A tyrosine at the end of a helix, flanked by arginines and nonpolar side chains, marks the binding site on the regulatory protein RecX from a Clostridiaceae bacterium. The starting design is a 74-residue minibinder that lays its first two helices against this surface. All structures and outcomes here are computed, and no statement about binding has been tested by experiment.

Target sequence: MVITSIEHVKDKKMLRIFIDDMYAFSIPHNEYLQNPLSENEEITEEQVKYIRENVLVRAARERAVRFLYSRDRSEEEVINKLIFKGFDKDVAKNAAQSLKAIGYIDDNRYARRYLTERIRLKSLSKKALQMELKRKGISDEIIDEALSEFEIEDEEVAYRAAKKKFSKYDIEDKKVQLRIMRFLAHRGFSTETVRKVIKYLQGSRGNYNE

Starting binder sequence: SNEEIREELKEIPLKLLVEKLEQYEAAKRGYYDYYYYDEDYGPYNEEYAKYRLESRLETWKISEEELRKYKEEN

Co-folded model of the target and the binder:
């Protein structure tokens, strides 16, 4: 096989390598400097396999670890980040799998920590939490298991959020009620939950001084 | 092997975890950093900063003692 062209991808610091006029792989510029390739150079399938498995996967792992430093990431988030950075999909998946094997990526742990932090920091409905985890690529089985470890009561969560946000407002004011409805709807609460919360806010004001 | 991969990668999380340790130390002194403020929930406290540091240490299989030693030596 012959390397027929080498294309520089400016925005990603990657080089695209073509073998026999077909795309073969992308390599980071710094790895290319340490593993030089030239147009019209002969290359074997064994050499390509070595580059993908030992050079590219290692580089992708190192990049993924930098992405993981600020917080847990789902397996899907890591793969998507590596693809965005210019790594081939199979290289990205192999790197993520090796990080999964050593425990640096763990979707079960991700889901539990995500819920712990979201419940502390935001007042979202159970359905909204499920949808957020699904968008992160977490399986329905893991989502259901993680949620079962938390006692999430939509009415209680919504009530606390509305009370905190609107404690200074006149709950009988229809404009205030509309703001409460929009605030809670944005957080994924059902119309029935919203209606109950408004009633609870009205009732708590009327009964506390008896 | 998995152990070789972990050793090969270990320097990266050590460097990055210094920032998390500093965030926790600031929180212990009562300093709130707006970079960690969630617009819906208010200030980042010591308990939450500790939780985040410990979670990252657990993920990376690094002890707090090892991290502090690394920080002092670098």
């Amino acid at each position: 096989m012959v390397i027929t062209s080498i294309e520089h991808v400016k925005d990603k610091k990657m080089l695209r390598i073509f073998i026999d006029d077909m795309y073969a792989f992308s390599i980071p510029h710094n790895e290319y400097l340490q593993n030089p390739l030239s147009e019209n150079e002969e290359i074997t399938e064994e050499q390509v396999k070595y580059i993908r498995e030992n050079v590219l996967v290692r580089a992708a792992r190192e990049r993924a670890v930098r992405f993981l430093y600020s917080r847990d990431r789902s397996e899907e988030e890591v793969i998507n980040k590596l693809i965005f950075k210019g790594f081939d999909k199979d290289v990205a998946k192999n790197a993520a799998q090796s990080l999964k094997a050593i425990g640096y990526i763990d979707d079960n742990r991700y889901a539990r920590r995500y819920l712990t932090e979201r419940i502390r920091l935001k007042s979202l409905s159970k359905k909204a939490l499920q949808m957020e985890l699904k968008r992160k690529g977490i399986s329905d089985e893991i989502i259901d298991e993680a949620l079962s470890e938390f006692e999430i009561e939509d009415e209680e969560v919504a009530y606390r959020a509305a009370k905190k946000k609107f404690s200074k407002y006149d709950i009988e004011d229809k404009k205030v009620q509309l703001r409460i409805m929009r605030f809670l709807a944005h957080r994924g609460f059902s119309t029935e939950t919203v209606r109950k919360v408004i009633k609870y806010l009205q009732g708590s004001r009327g009964n506390y001084n008896e | 092997s998995n152990e070789e991969i972990r050793e090969e990668l270990k320097e990266i999380p050590l460097k990055l975890l210094v920032e998390k340790l500093e965030q926790y130390e600031a929180a212990k002194r009562g300093y709130y950093d707006y970079y960690y403020y969630d617009e819906d929930y208010g200030p980042y406290n010591e308990e939450y900063a500790k939780y985040r540091l410990e979670s990252r240490l657990e993920t990376w299989k690094i002890s707090e003692e090892e991290l502090r030693k690394y920080k002092e030596e670098n």

Each mutant is built on and compared with the template, the best design so far.

The binder swaps L16I, Y48D and R52N together are predicted to bind more weakly. In the template, L16 rests on the target's Y69, Y48 lies against R120, and R52 grazes S70. The mutant cannot be placed on the target with confidence, so its contacts offer no explanation and no single swap can be blamed.

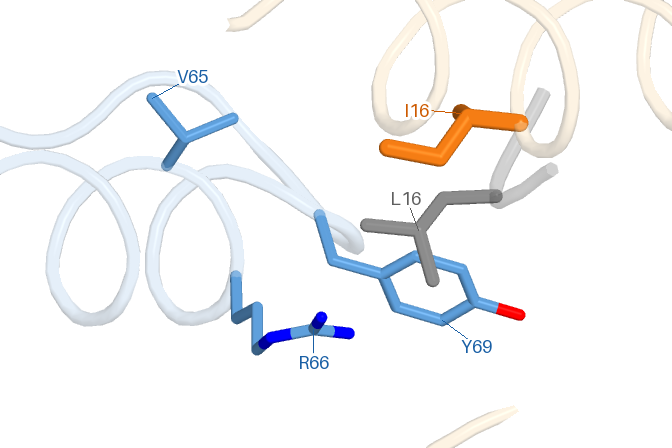
L16I is shown near target V65, R66 and Y69, with the old side chain gray, the new one orange and target residues blue. Here and below, any dashes link polar atoms that lie close in one sampled model; a bond that most other predictions lack is treated as absent in the text.

Combining N2T, P43S and R56K leaves predicted binding about the same. T2 adds target A101 to the existing I102 contact, and position 43 has no lasting partner either way. R56 hydrogen-bonds to the target's L68 backbone, touches R71 and forms a salt bridge with D72, whereas K56 bonds only to the Y69 backbone. Lysine appears tolerated in this combination, and the template stays.

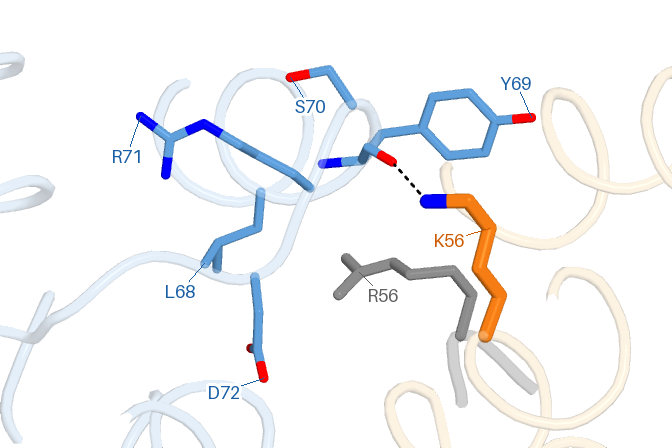
R56K is shown with target L68, Y69, S70, R71 and D72.

With T59V, the binder is predicted to bind more tightly. Threonine hydrogen-bonds to target D72 and R113 and leans on R109. Valine, similar in size but lacking the hydroxyl, keeps only the R109 contact, while binder W60 gains one with Y69. Nonpolar packing seems worth more here than those hydrogen bonds. This mutant becomes the template.

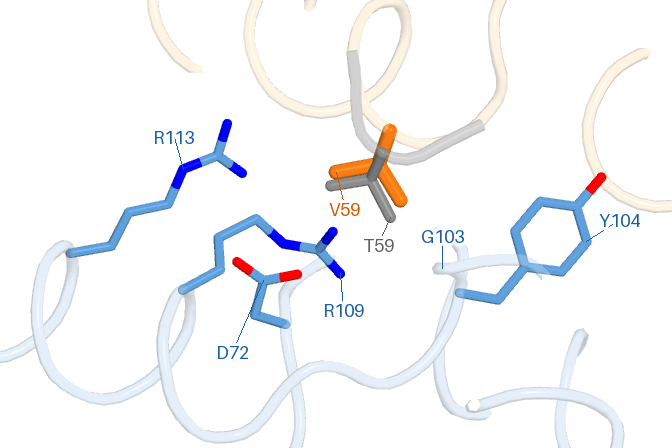
T59V is shown among target D72, G103, Y104, R109 and R113.

The W60F mutant is also predicted to bind more tightly, and the swap is carried forward. Both rings contact target V65, L68, Y69 and Y104, a largely hydrophobic patch. The smaller ring may let the first helix settle closer, since binder P13 now reaches V65 and K20 reaches Y69.

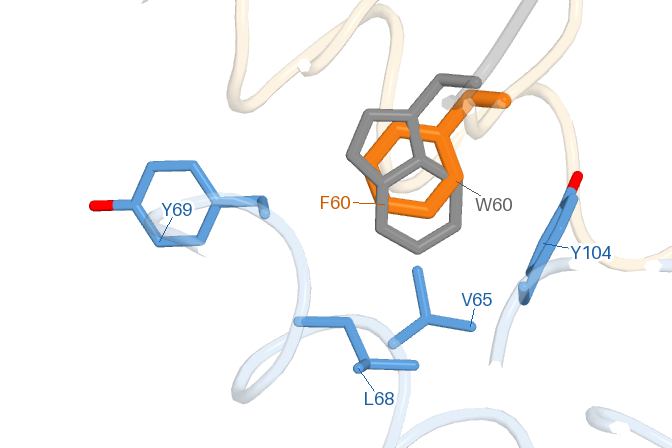
W60F is shown against target V65, L68, Y69 and Y104.

A mutant carrying N2Q, L9I and L16F is predicted to bind far more weakly. L9 spans target R61, E62, V65 and Y104, but isoleucine, which branches nearer the backbone, misses E62 and V65. F16 retains R66 and Y69, and Q2 adds A101. Poorer packing at position 9 is a plausible cause, though the swaps are not separated.

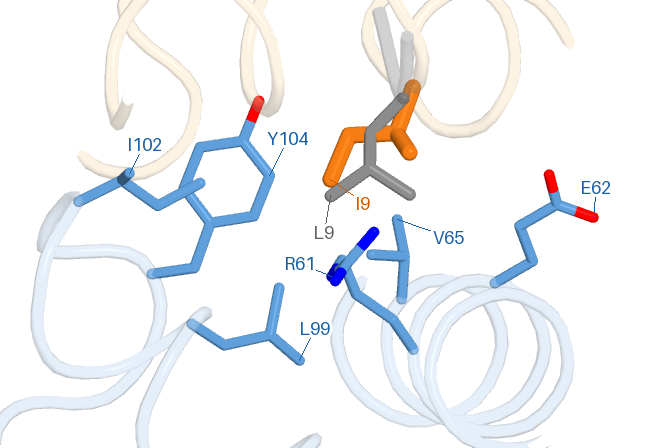
L9I is shown with target R61, E62, V65, L99, I102 and Y104.

Together, E8Q, L16W and K20I give a binder predicted to bind more weakly. Q8 replaces salt bridges to target R58 and R61 with hydrogen bonds to those residues and E62. W16 keeps leucine's partners, and I20 holds Y69 but lets go of S70. Lost charge pairing or crowding by tryptophan could contribute, but neither is isolated.

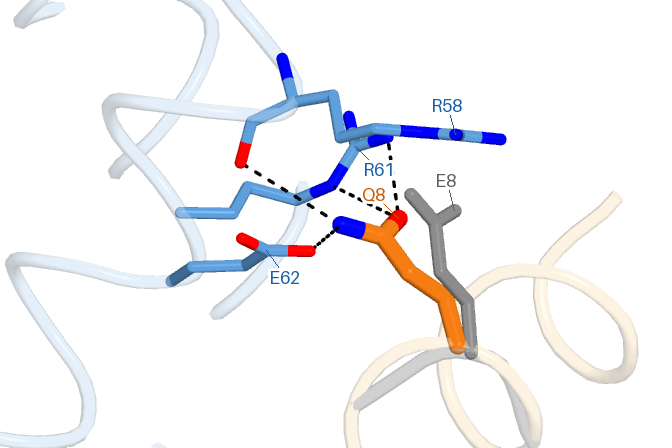
E8Q is shown beside target R58, R61 and E62.

R56E on its own is predicted to bind more weakly. Arginine bonds to the target's L68 backbone, runs along Y69 through D72 and pairs with the D72 carboxylate. Glutamate touches only R71. A shorter, negative side chain probably suits this stretch of backbone carbonyls and aspartate poorly.

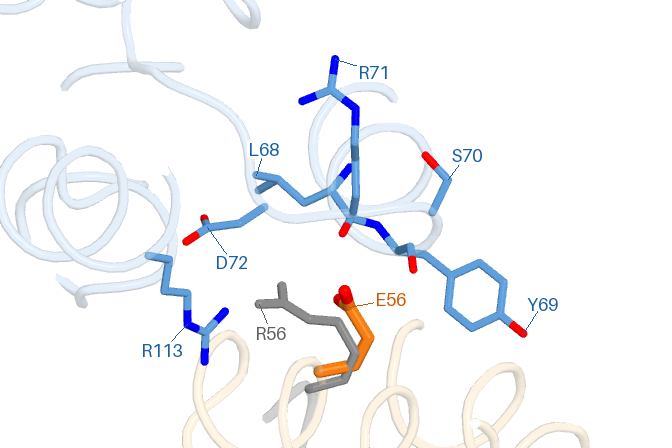
R56E is shown with target L68, Y69, S70, R71, D72 and R113.

The E72A swap, in the binder's third helix, makes no appreciable difference to predicted binding and is not kept. Neither side chain has a consistent target contact. Elsewhere, the salt bridge from binder R56 to target D72 disappears, which suggests that this pairing alone is dispensable.

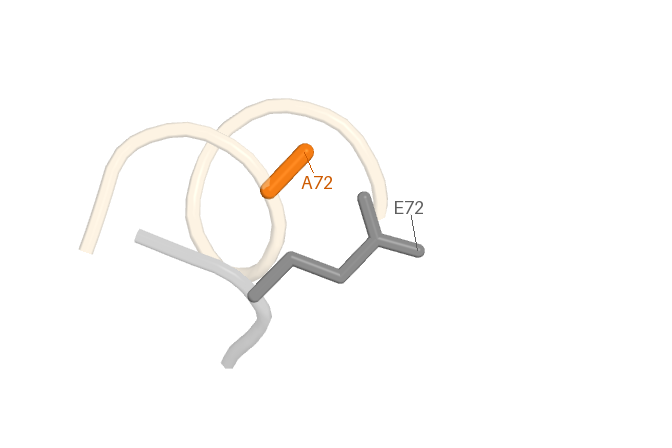
E72A is shown with no target residue near enough to draw.

When V59E is introduced, the binder is predicted to bind far more weakly. Valine sits against target Y104 and R109. Glutamate gains a salt bridge to R113, but leaves Y104 and brings its charge close to D72. Repulsion and lost nonpolar contact likely outweigh the new pairing, consistent with valine's advantage over threonine.

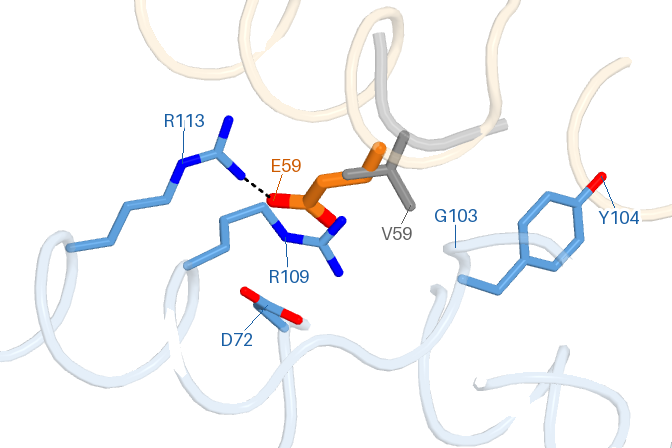
V59E is shown among target D72, G103, Y104, R109 and R113.

Predicted binding is essentially unchanged by D40E, and the template stands. Both acids in this binder loop only brush target L121, so the extra length finds no apparent use.

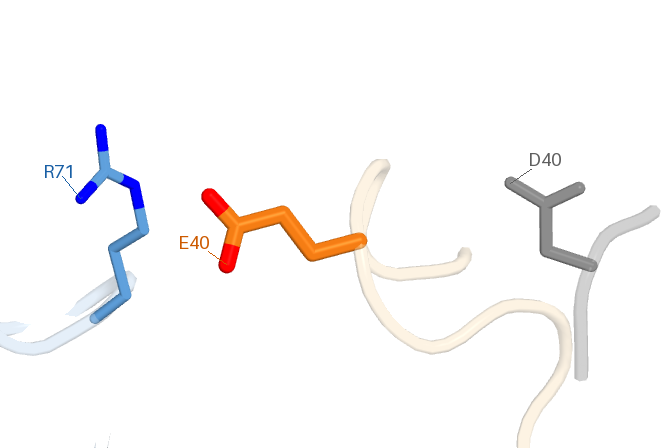
D40E is shown near target R71, with the old binder overlaid on the new pose.

The charge reversal E8R is predicted to bind about as well as the template and is not adopted. It removes the salt bridges to target R58 and R61 and puts a positive charge near R58, while relieving a close approach to the acidic E62. These effects may partly cancel. The bridges appear optional, making their loss a less likely explanation for the earlier E8Q combination.

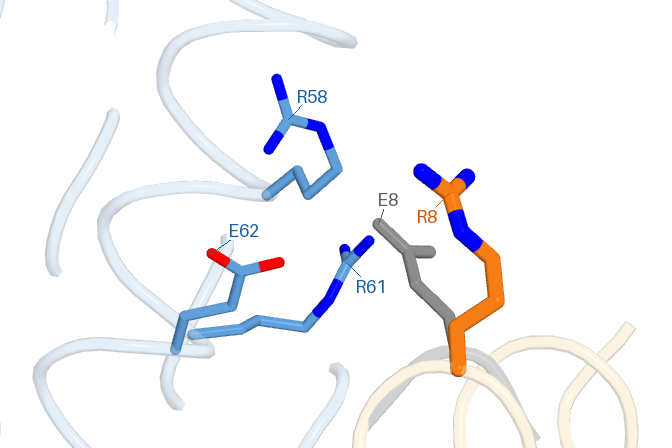
E8R is shown beside target R58, R61 and E62.

The R56Y mutant is predicted to bind far more weakly. Tyrosine hydrogen-bonds to the backbone of target Y69, S70 and R71, but gives up arginine's contacts with L68 and D72. Binder P13 and L16 also lose V65 and R66, respectively. The rigid, uncharged ring may disturb how the neighboring helix sits, despite its new bonds.

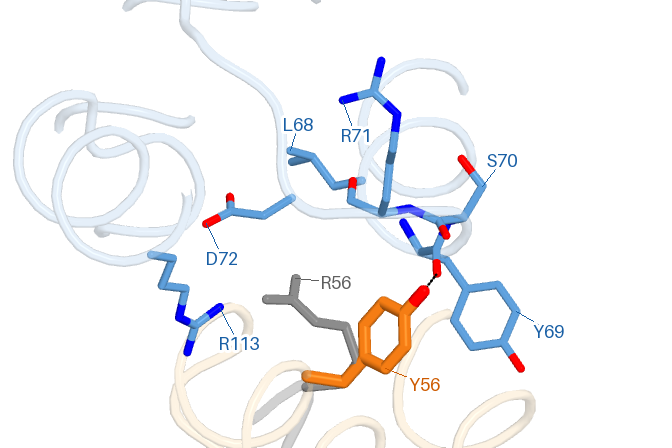
R56Y is shown with target L68, Y69, S70, R71, D72 and R113.

E19R has little effect on predicted binding and is set aside. Glutamate hydrogen-bonds to target Y69, whereas arginine only skims it, so that bond seems to contribute little.

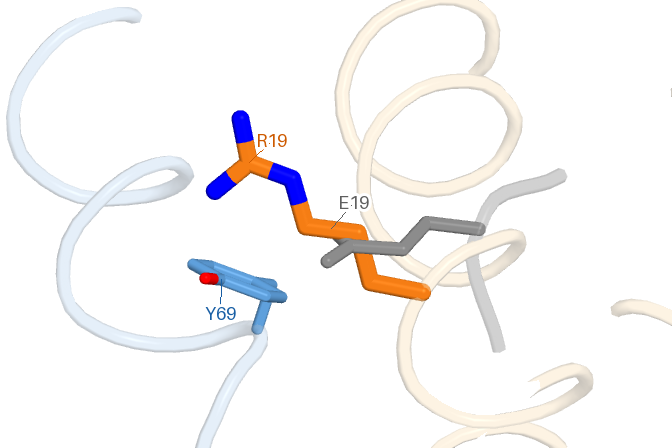
E19R is shown next to target Y69.

With D40T, predicted binding again stays level. Threonine makes firmer contact with target L121 than aspartate does, but without evident benefit, and the template is retained.

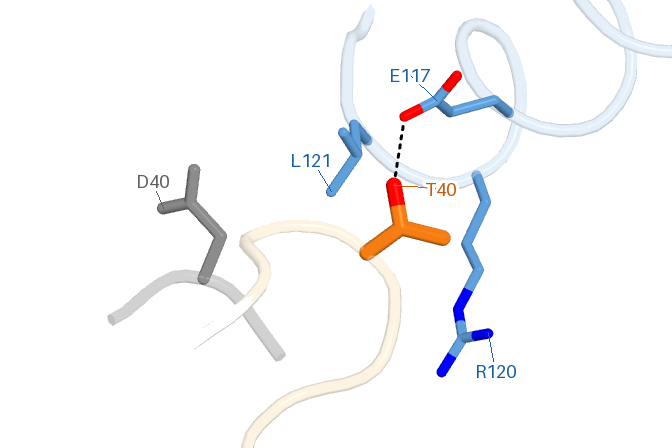
D40T is shown near target E117, R120 and L121, with the old binder overlaid on the new pose.

The F60Y swap is predicted to bind much like the template and is not carried forward. Tyrosine keeps phenylalanine's contacts with target V65, L68, Y69 and Y104 and adds hydrogen bonds to the V65 and Y69 backbone. These may merely repay the cost of taking a hydroxyl out of water.

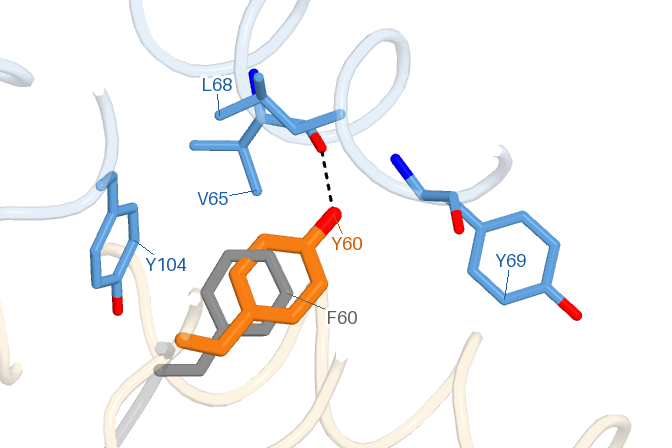
F60Y is shown against target V65, L68, Y69 and Y104.

A binder with R56I is predicted to bind more weakly. Of arginine's partners along target L68 through D72, isoleucine retains only Y69, and it has no polar tip for hydrogen bonding. Across the variants at this position, a long, flexible, positive side chain appears to be what is tolerated.

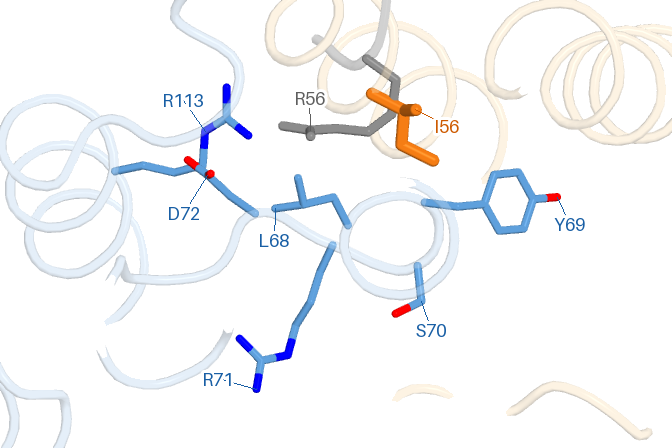
R56I is shown with target L68, Y69, S70, R71, D72 and R113.

The combination of P13V, E19I and K20L is predicted to bind more tightly and becomes the template. I19 trades a hydrogen bond to target Y69 for nonpolar contact, and L20 stays on that ring while releasing S70. V13 only grazes V65 and Y104, where proline lay against V65, but binder L16 now reaches V65. A more hydrophobic surround for Y69 may help, as may removing a proline from the helix, though the contributions cannot be separated.

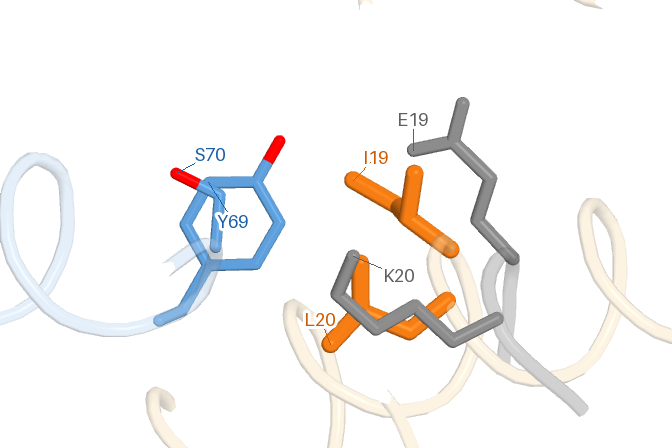
K20L and E19I are shown with target Y69 and S70.

This mutant is the best design overall. It carries P13V, E19I, K20L, T59V and W60F, has a confidently modelled interface, and is predicted to bind far more tightly than the starting design.

Final binder sequence: SNEEIREELKEIVLKLLVILLEQYEAAKRGYYDYYYYDEDYGPYNEEYAKYRLESRLEVFKISEEELRKYKEEN

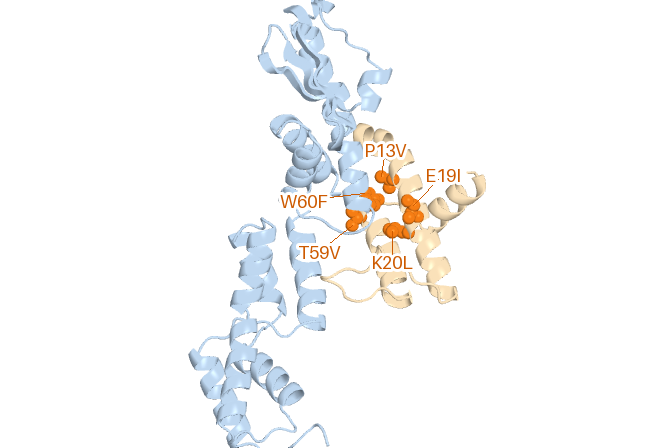
The final complex is shown with the target pale blue, the binder pale orange and side chains that differ from the start as orange spheres.

The predictions favor a binder that covers the target's V65, L68, Y69 and Y104 with well-fitted nonpolar side chains. On the second helix, this means valine at 59 and phenylalanine or tyrosine, rather than tryptophan, at 60. Position 56 calls for arginine along the target's L68 to D72 stretch, with lysine a possible substitute. On the first helix, L9, I12 and L16 form the packing face, and V13, I19 and L20 are favored as a set. Binder positions 8, 40 and 72 tolerate the single swaps tried.

The predictions argue against glutamate at 59 and against glutamate, isoleucine or tyrosine at 56. Replacing L9 or L16 warrants caution, although those swaps appear only in combinations. Extra hydrogen bonds or salt bridges are not enough to improve modelled binding, particularly when they displace nonpolar contact.